# Designing a minibinder against bacterial Immunity protein 8

The target is Immunity protein 8 of a bacterial polymorphic toxin system.

Target sequence: MNAEIKRLHSPDIHDLELYQPEVPEKFGFLLQVMVGPEGVDGEESFDIEVCTPKWLEETYGMNEVVIGRHHLIVREYNYQKIADTIQDFLRECTGESWIEVAEKVSRLGKWEFEDYID

Starting binder sequence: RRLGRVLSLDLDPDGVSRLVYRDEAGRTVTVEFDSSAKPPPSLHPTERENMYRVQAYDPEGRFRTFHVLRNDPDDLVLVQQRVYRR

Here is the predicted structure of the unmutated complex.
Amino acid sequence: MNAEIKRLHSPDIHDLELYQPEVPEKFGFLLQVMVGPEGVDGEESFDIEVCTPKWLEETYGMNEVVIGRHHLIVREYNYQKIADTIQDFLRECTGESWIEVAEKVSRLGKWEFEDYID
Amino acid sequence: RRLGRVLSLDLDPDGVSRLVYRDEAGRTVTVEFDSSAKPPPSLHPTERENMYRVQAYDPEGRFRTFHVLRNDPDDLVLVQQRVYRR
């Protein structure tokens, strides 16, 4: 079973392909990577903070310790490079079940069912 | 774990979009959605059996998601929700 990107979405950015940050080296936004099994309907959300080092420096104070899970750190905004990096990561997320695949994808982004208890 | 029973779910890009549910305390909660937002309110299947994600912007522009378990066409259970604040 292989992972497939179903779509990319951001609550913060209206159009990811057309987005131009006001300061090219200082931005941060939430990216939702919708992932499901290749060739099968269905999708689940894996959330990533896409951000620059200058954004991190400005957002967190000198006395804050950041647990940096699920951050994609870039020097500038390049939609295609971000999408390609995510795709390359997902290419290695394989398994016998969706749960196994999703647990591997969750190393990249915060899975919407990570804390869900049946 | 249930957050409530869905009483109605309306997703109409040309009209009224809302989720109404009864919470664990027995209160009726109405969540209005912005039908004109882009993307509009929508329902997506997940990989969990009978589990669906509702996603929408509310009238204040906040992005919200709801996970709904459909035991049958007339029995929808709200099991998770999130508000993404800006």

The structures and outcomes described here all come from computation, and none has been checked by experiment.

## The binder's fourth strand and two of its loops

The first trial changes binder proline 45 to lysine, and the variant's affinity is estimated to be higher than that of the starting design. Pro45, in the fourth strand, rests against target Gly42 and shares a backbone hydrogen bond with target Glu43. Lysine keeps the bond and gives up the Gly42 contact, so no new contact explains the gain. Its flexible, positive side chain may suit this acidic stretch of the target. The Lys45 variant becomes the working design.

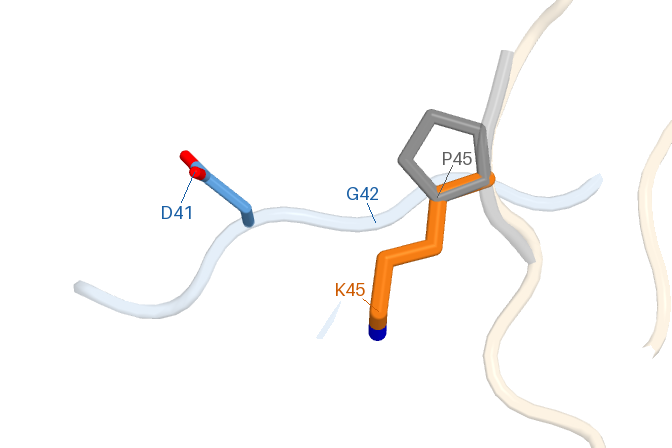
Proline 45 to lysine near target Asp41 and Gly42, with the old side chain in gray, the new one in orange and target residues in blue. In every panel, a dashed line is a polar contact in that particular model; some don't hold up in repeat predictions, and the text doesn't count them.

Applied to the working design, arginine 85 to isoleucine is predicted to be binding-neutral. This loop arginine only grazes target Asp12, and isoleucine makes no lasting contact. Binder Arg86 gains salt bridges to target Asp12 and Glu49, while binder Arg82 loses its hold on target Glu112. These shifts may offset each other, and Arg85 stays.

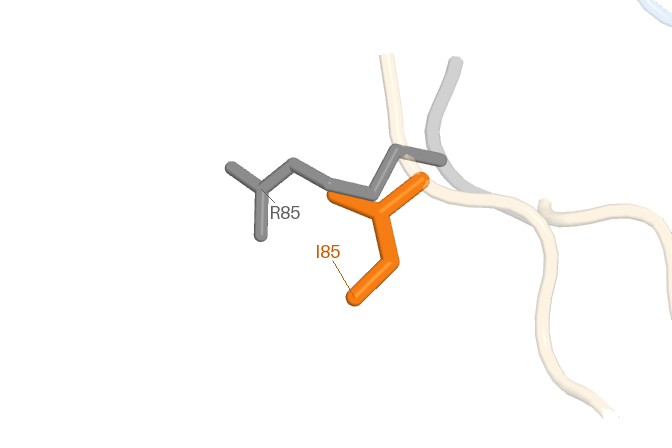
Arginine 85 to isoleucine, with no target residue close enough to draw.

With arginine 48 to tyrosine, modelled binding strength seems lower than for the working design. From its loop, Arg48 lies against target Phe113 and Tyr116 and forms a salt bridge with target Asp118. Tyrosine retains only the Tyr116 contact, and binder Arg53 also loses its salt bridge to target Glu43. Arginine probably fits because its long stem can cover aromatic rings while its tip pairs with an acid, so it is kept.

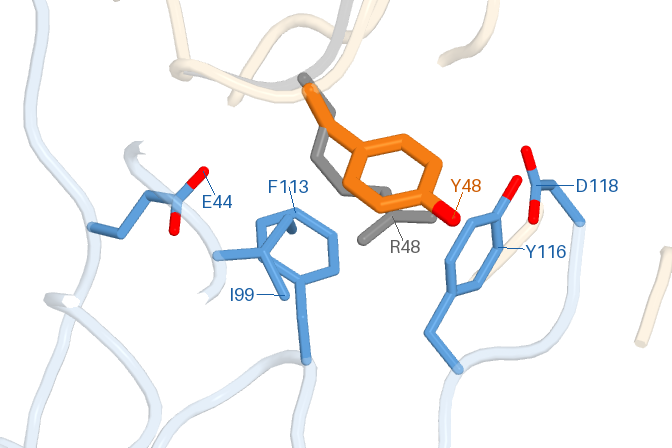
Arginine 48 to tyrosine among target Glu44, Ile99, Phe113, Tyr116 and Asp118.

Arginine 85 to lysine appears inconsequential for predicted binding. Lysine brushes target Asp12 just as arginine does, and binder Tyr84 picks up a contact with target Pro11. Since neither removing nor conserving the charge matters much, position 85 seems to contribute little. The working design is unchanged.

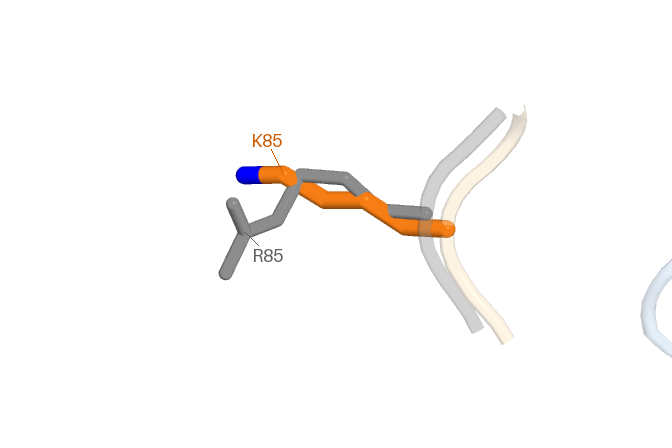
Arginine 85 to lysine, with no target residue near enough to be shown.

## The binder's last strands and the loop at position 38

The next trial, phenylalanine 63 to proline, gives a computed loss in affinity. In the sixth strand, Phe63 covers target His9 and Pro11, whereas proline reaches only Pro11. Binder His44 and Gln55 gain hydrogen bonds, but binder Arg82 lets go of target Glu112. Proline offers less surface and lacks the backbone NH used in strand pairing, either of which could explain the loss. Phe63 remains.

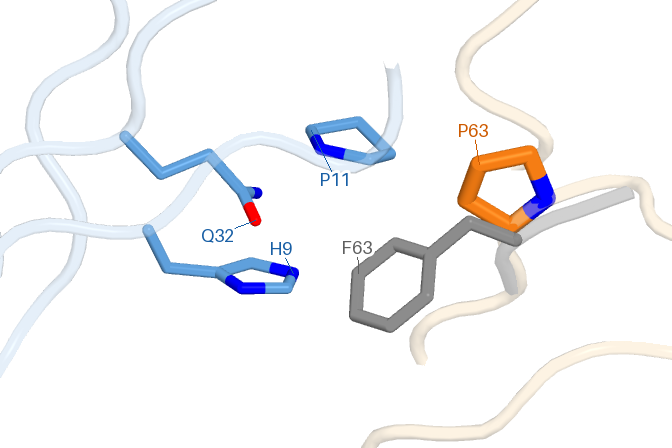
Phenylalanine 63 to proline beside target His9, Pro11 and Gln32.

For arginine 82 to tyrosine, estimated affinity falls below that of the working design. Arg82, in the seventh strand, leans on target Glu112 and hydrogen-bonds to its backbone. Tyrosine finds no stable partner, and binder Arg53 and Gln80 lose contacts with the same glutamate. A flexible, positive hydrogen-bond donor probably suits this acidic spot better than a stiff ring, and the replacement is dropped.

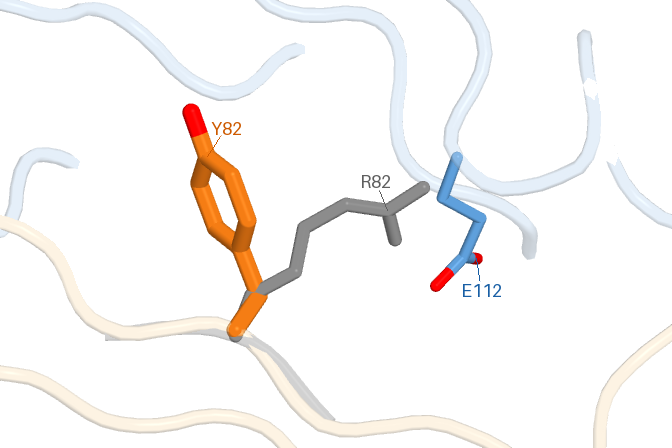
Arginine 82 to tyrosine next to target Glu112.

Changing lysine 38 to histidine is expected to leave binding about where it is. The loop lysine only skims target His14, while histidine settles against it, and binder Arg86 gains a salt bridge to target Asp12. Added contacts need not improve a prediction, and Lys38 is retained.

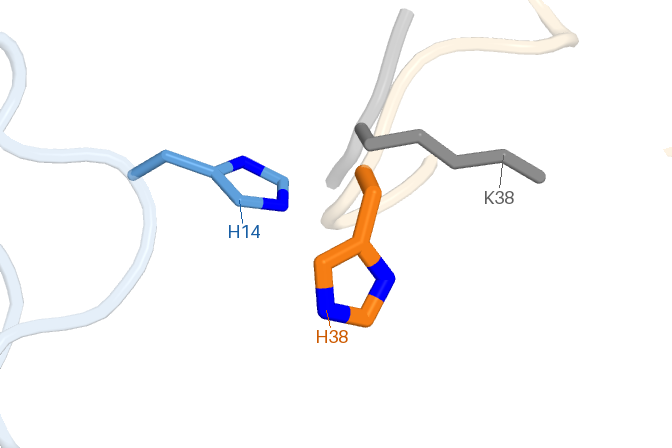
Lysine 38 to histidine beside target His14.

Predicted binding for tyrosine 84 to asparagine is weaker than for the working design. Tyr84 extends from the seventh strand onto target Leu30, but asparagine makes only glancing contact with target Leu30, Gln32 and Asp47. Binder Gln55 also loses its hydrogen bond to target Arg7, and binder Phe63 leaves target His9. A small polar amide seems a poor substitute for a ring covering a hydrophobic side chain, so Tyr84 stays.

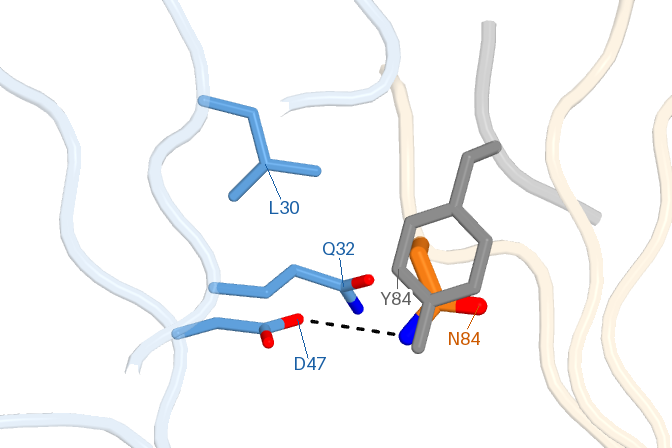
Tyrosine 84 to asparagine near target Leu30, Gln32 and Asp47.

## The loop facing target Trp98

In the model, glutamate 47 to valine appears favorable to binding. Binder Glu47 sits against target Pro37, Gly42, Glu44 and Trp98, with its backbone hydrogen-bonded to Glu44. Valine preserves all of this and also touches target Glu43. Next door, binder Arg48 gains a backbone hydrogen bond to Glu44, and binder Arg53 meets target Met34.

The likely lesson is that a contact can be present yet chemically ill matched. Glutamate puts negative charge beside a target acid, whereas valine offers a compact hydrophobic surface to the proline and tryptophan. Val47 joins the working design.

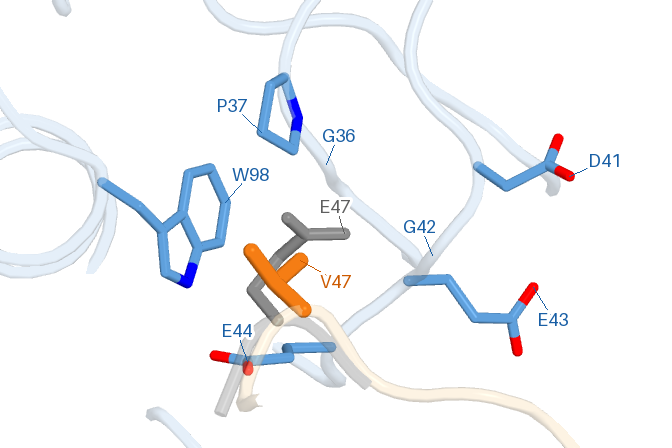
Glutamate 47 to valine among target Gly36, Pro37, Asp41, Gly42, Glu43, Glu44 and Trp98.

One trial combines serine 8 to glutamate, histidine 44 to valine and valine 47 to arginine, and the computed result is a loss in affinity. Binder position 8, in the first strand, has no persistent target contact either way. Val44 still touches target Glu43 but cannot make the histidine's hydrogen bond to target Arg7. Arg47 trades its Glu43 contact for a hydrogen bond to the backbone of target Asp41, and binder Arg48 loses its backbone bond to target Glu44. No single replacement can be blamed, and none is carried forward.

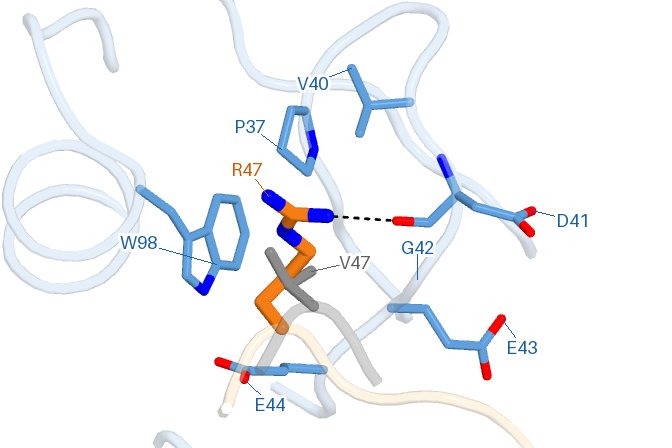
Valine 47 to arginine among target Pro37, Val40, Asp41, Gly42, Glu43, Glu44 and Trp98.

## The binder's N-terminus and fifth strand

The arginine 1 to lysine variant has an estimated affinity close to that of the working design. Arg1 hydrogen-bonds to the backbone of target Asp115, while lysine merely brushes target Ile117 and Asp118. That bond seems dispensable, perhaps because chain ends tend to be mobile. The working design keeps Arg1.

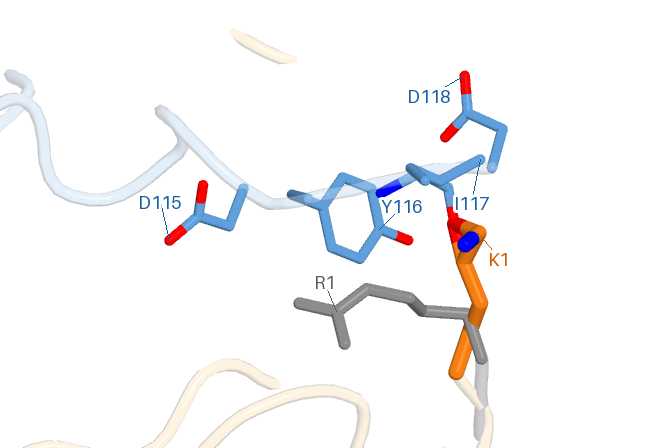
Arginine 1 to lysine near target Asp115, Tyr116, Ile117 and Asp118.

Applied together, arginine 1 to glycine, tyrosine 57 to arginine and valine 68 to isoleucine are predicted to favor binding. Gly1 exchanges the bond to target Asp115 for a hydrogen bond between its own backbone and that of target Ile117. In the fifth strand, Arg57 rests on target Pro11 and bonds to its backbone, as tyrosine does, and adds a salt bridge to target Asp12. Position 68, in the sixth strand, has no lasting target contact before or after.

Elsewhere, binder Gln55 and Phe63 engage target Gln32, while binder Arg82 loses its bond to the backbone of target Glu112. The new salt bridge is a plausible contributor, but the trial cannot apportion credit. All three replacements enter the working design.

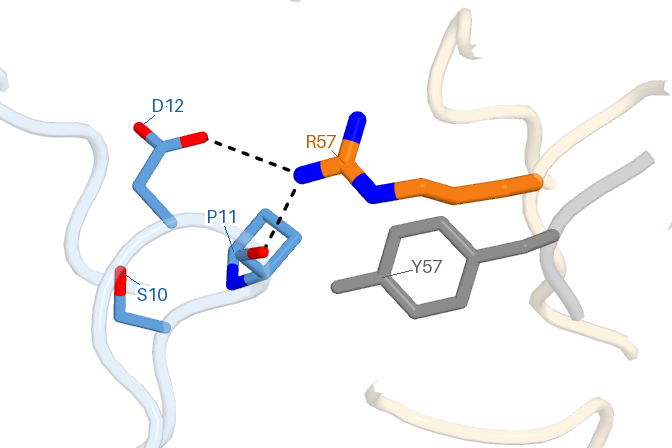
Tyrosine 57 to arginine beside target Ser10, Pro11 and Asp12.

With glutamine 55 to histidine, modelled binding seems weaker than for the working design. Gln55, also in the fifth strand, hydrogen-bonds to target Gln32, whereas histidine only grazes target Arg7, His9 and Gln32. Binder Arg82 regains its bond to target Glu112, but binder Pro39, His44 and Arg53 each lose a contact. The flexible amide may reach a partner that the rigid ring cannot, and Gln55 is kept.

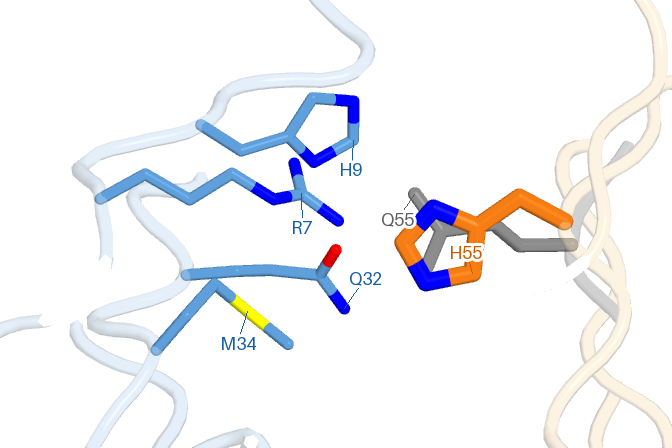
Glutamine 55 to histidine among target Arg7, His9, Gln32 and Met34.

## Around binder positions 45 to 47 and the outlying loops

The combination of lysine 45 to tyrosine, valine 47 to arginine and arginine 86 to valine appears strongly unfavorable to predicted binding. Tyr45 loses the backbone hydrogen bond to target Glu43. Arg47 forms a salt bridge with target Glu44 but gives up its backbone bond there and its contact with target Trp98. At the binder's C-terminus, Val86 touches target Asp12 but cannot reproduce the arginine's salt bridges to Asp12 and Glu49.

Binder His44 also loses target Arg7 and Glu43, suggesting that the fourth strand's docking is disturbed. Arg47 features in both combinations that fare worse, but is never tested alone. The working design stays as it is.

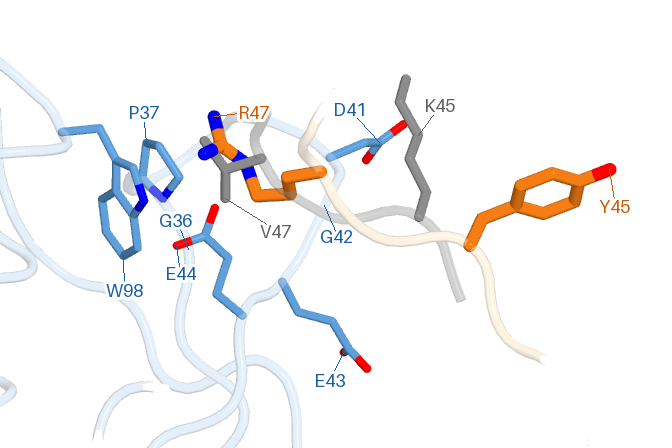
Valine 47 to arginine and lysine 45 to tyrosine near target Gly36, Pro37, Asp41, Gly42, Glu43, Glu44 and Trp98.

Threonine 46 to alanine produces a computed drop in affinity. This loop threonine touches both target Glu44 and Phe113, while alanine reaches only Phe113. Binder His44, Arg53 and Gln55 lose contacts too. Threonine's branched side chain probably fills the space between the two target residues and steadies the loop, so it remains.

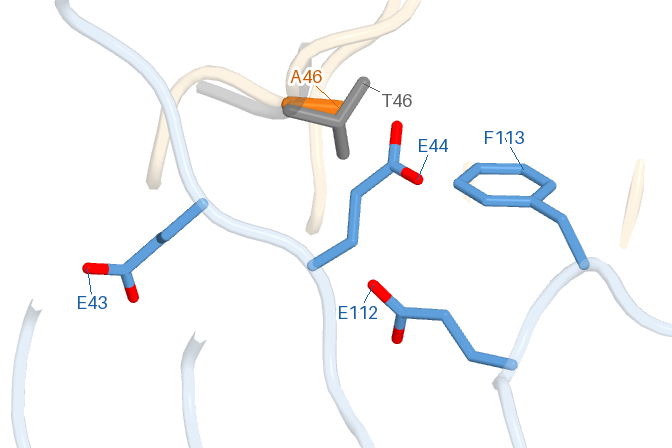
Threonine 46 to alanine among target Glu43, Glu44, Glu112 and Phe113.

For lysine 38 to leucine, estimated affinity is similar to that of the working design. Lysine now skims target Pro11 and His14, and leucine skims only Pro11. Binder His44 and Gln55 each lose a contact at no evident cost, a reason for caution in reading such distant shifts. Position 38 seems tolerant, and lysine stays.

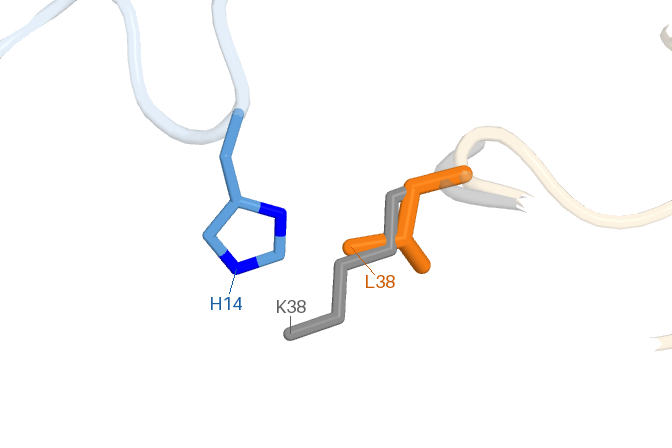
Lysine 38 to leucine near target His14.

Changing lysine 45 to histidine is predicted to disfavor binding. Both residues make the backbone hydrogen bond to target Glu43, so their direct contacts do not explain the difference, although binder His44, Arg53 and Gln55 lose contacts elsewhere. Histidine, like the original proline, is largely uncharged, which fits the idea that positive charge helps near this acidic stretch. Lys45 is retained.

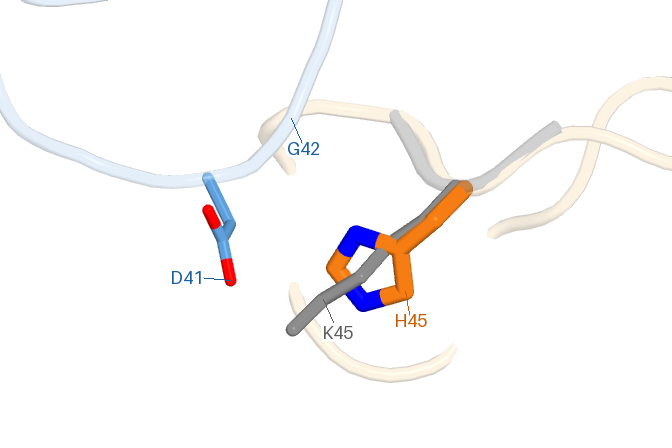
Lysine 45 to histidine near target Asp41 and Gly42.

## The interface as a whole

The best design overall carries Gly1, Lys45, Val47, Arg57 and Ile68. It is predicted to bind far better than the starting design, with a confidently modelled interface.

Final binder sequence: GRLGRVLSLDLDPDGVSRLVYRDEAGRTVTVEFDSSAKPPPSLHKTVRENMYRVQARDPEGRFRTFHILRNDPDDLVLVQQRVYRR

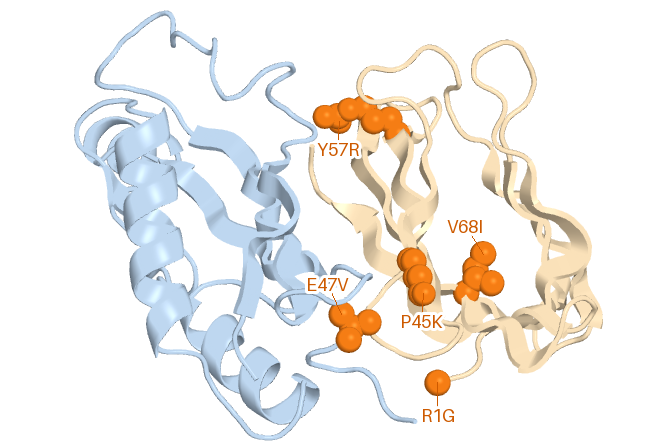
The final complex, with the target in pale blue, the binder in pale orange and side chains that differ from the start as orange spheres.

The predictions favor a binder that follows the target's Gly42 to Glu44 segment with backbone hydrogen bonds. Along it, they prefer lysine at binder position 45, threonine at 46 and a compact hydrophobic residue at 47, facing target Pro37 and Trp98. Arginine at 48 suits the mixed aromatic and acidic patch of target Phe113, Tyr116 and Asp118.

On the binder's strands, they favor aromatic rings at 63 and 84, over target Pro11 and Leu30, and glutamine at 55, opposite target Gln32. Arginine is preferred at 82, where it ends up paired with target Asp47. Binder Arg53, Arg57 and Arg86 also pair with target acids, though their separate contributions are untested. Binder positions 38 and 85 appear forgiving.

The predictions argue against an acid at binder position 47, tyrosine at 48 or 82, histidine at 45 or 55, proline at 45 or 63, and smaller side chains at 46 or 84. Positive charge generally suits this acidic target in the models, but arginine at 47 has no support as a substitute for the close-fitting valine.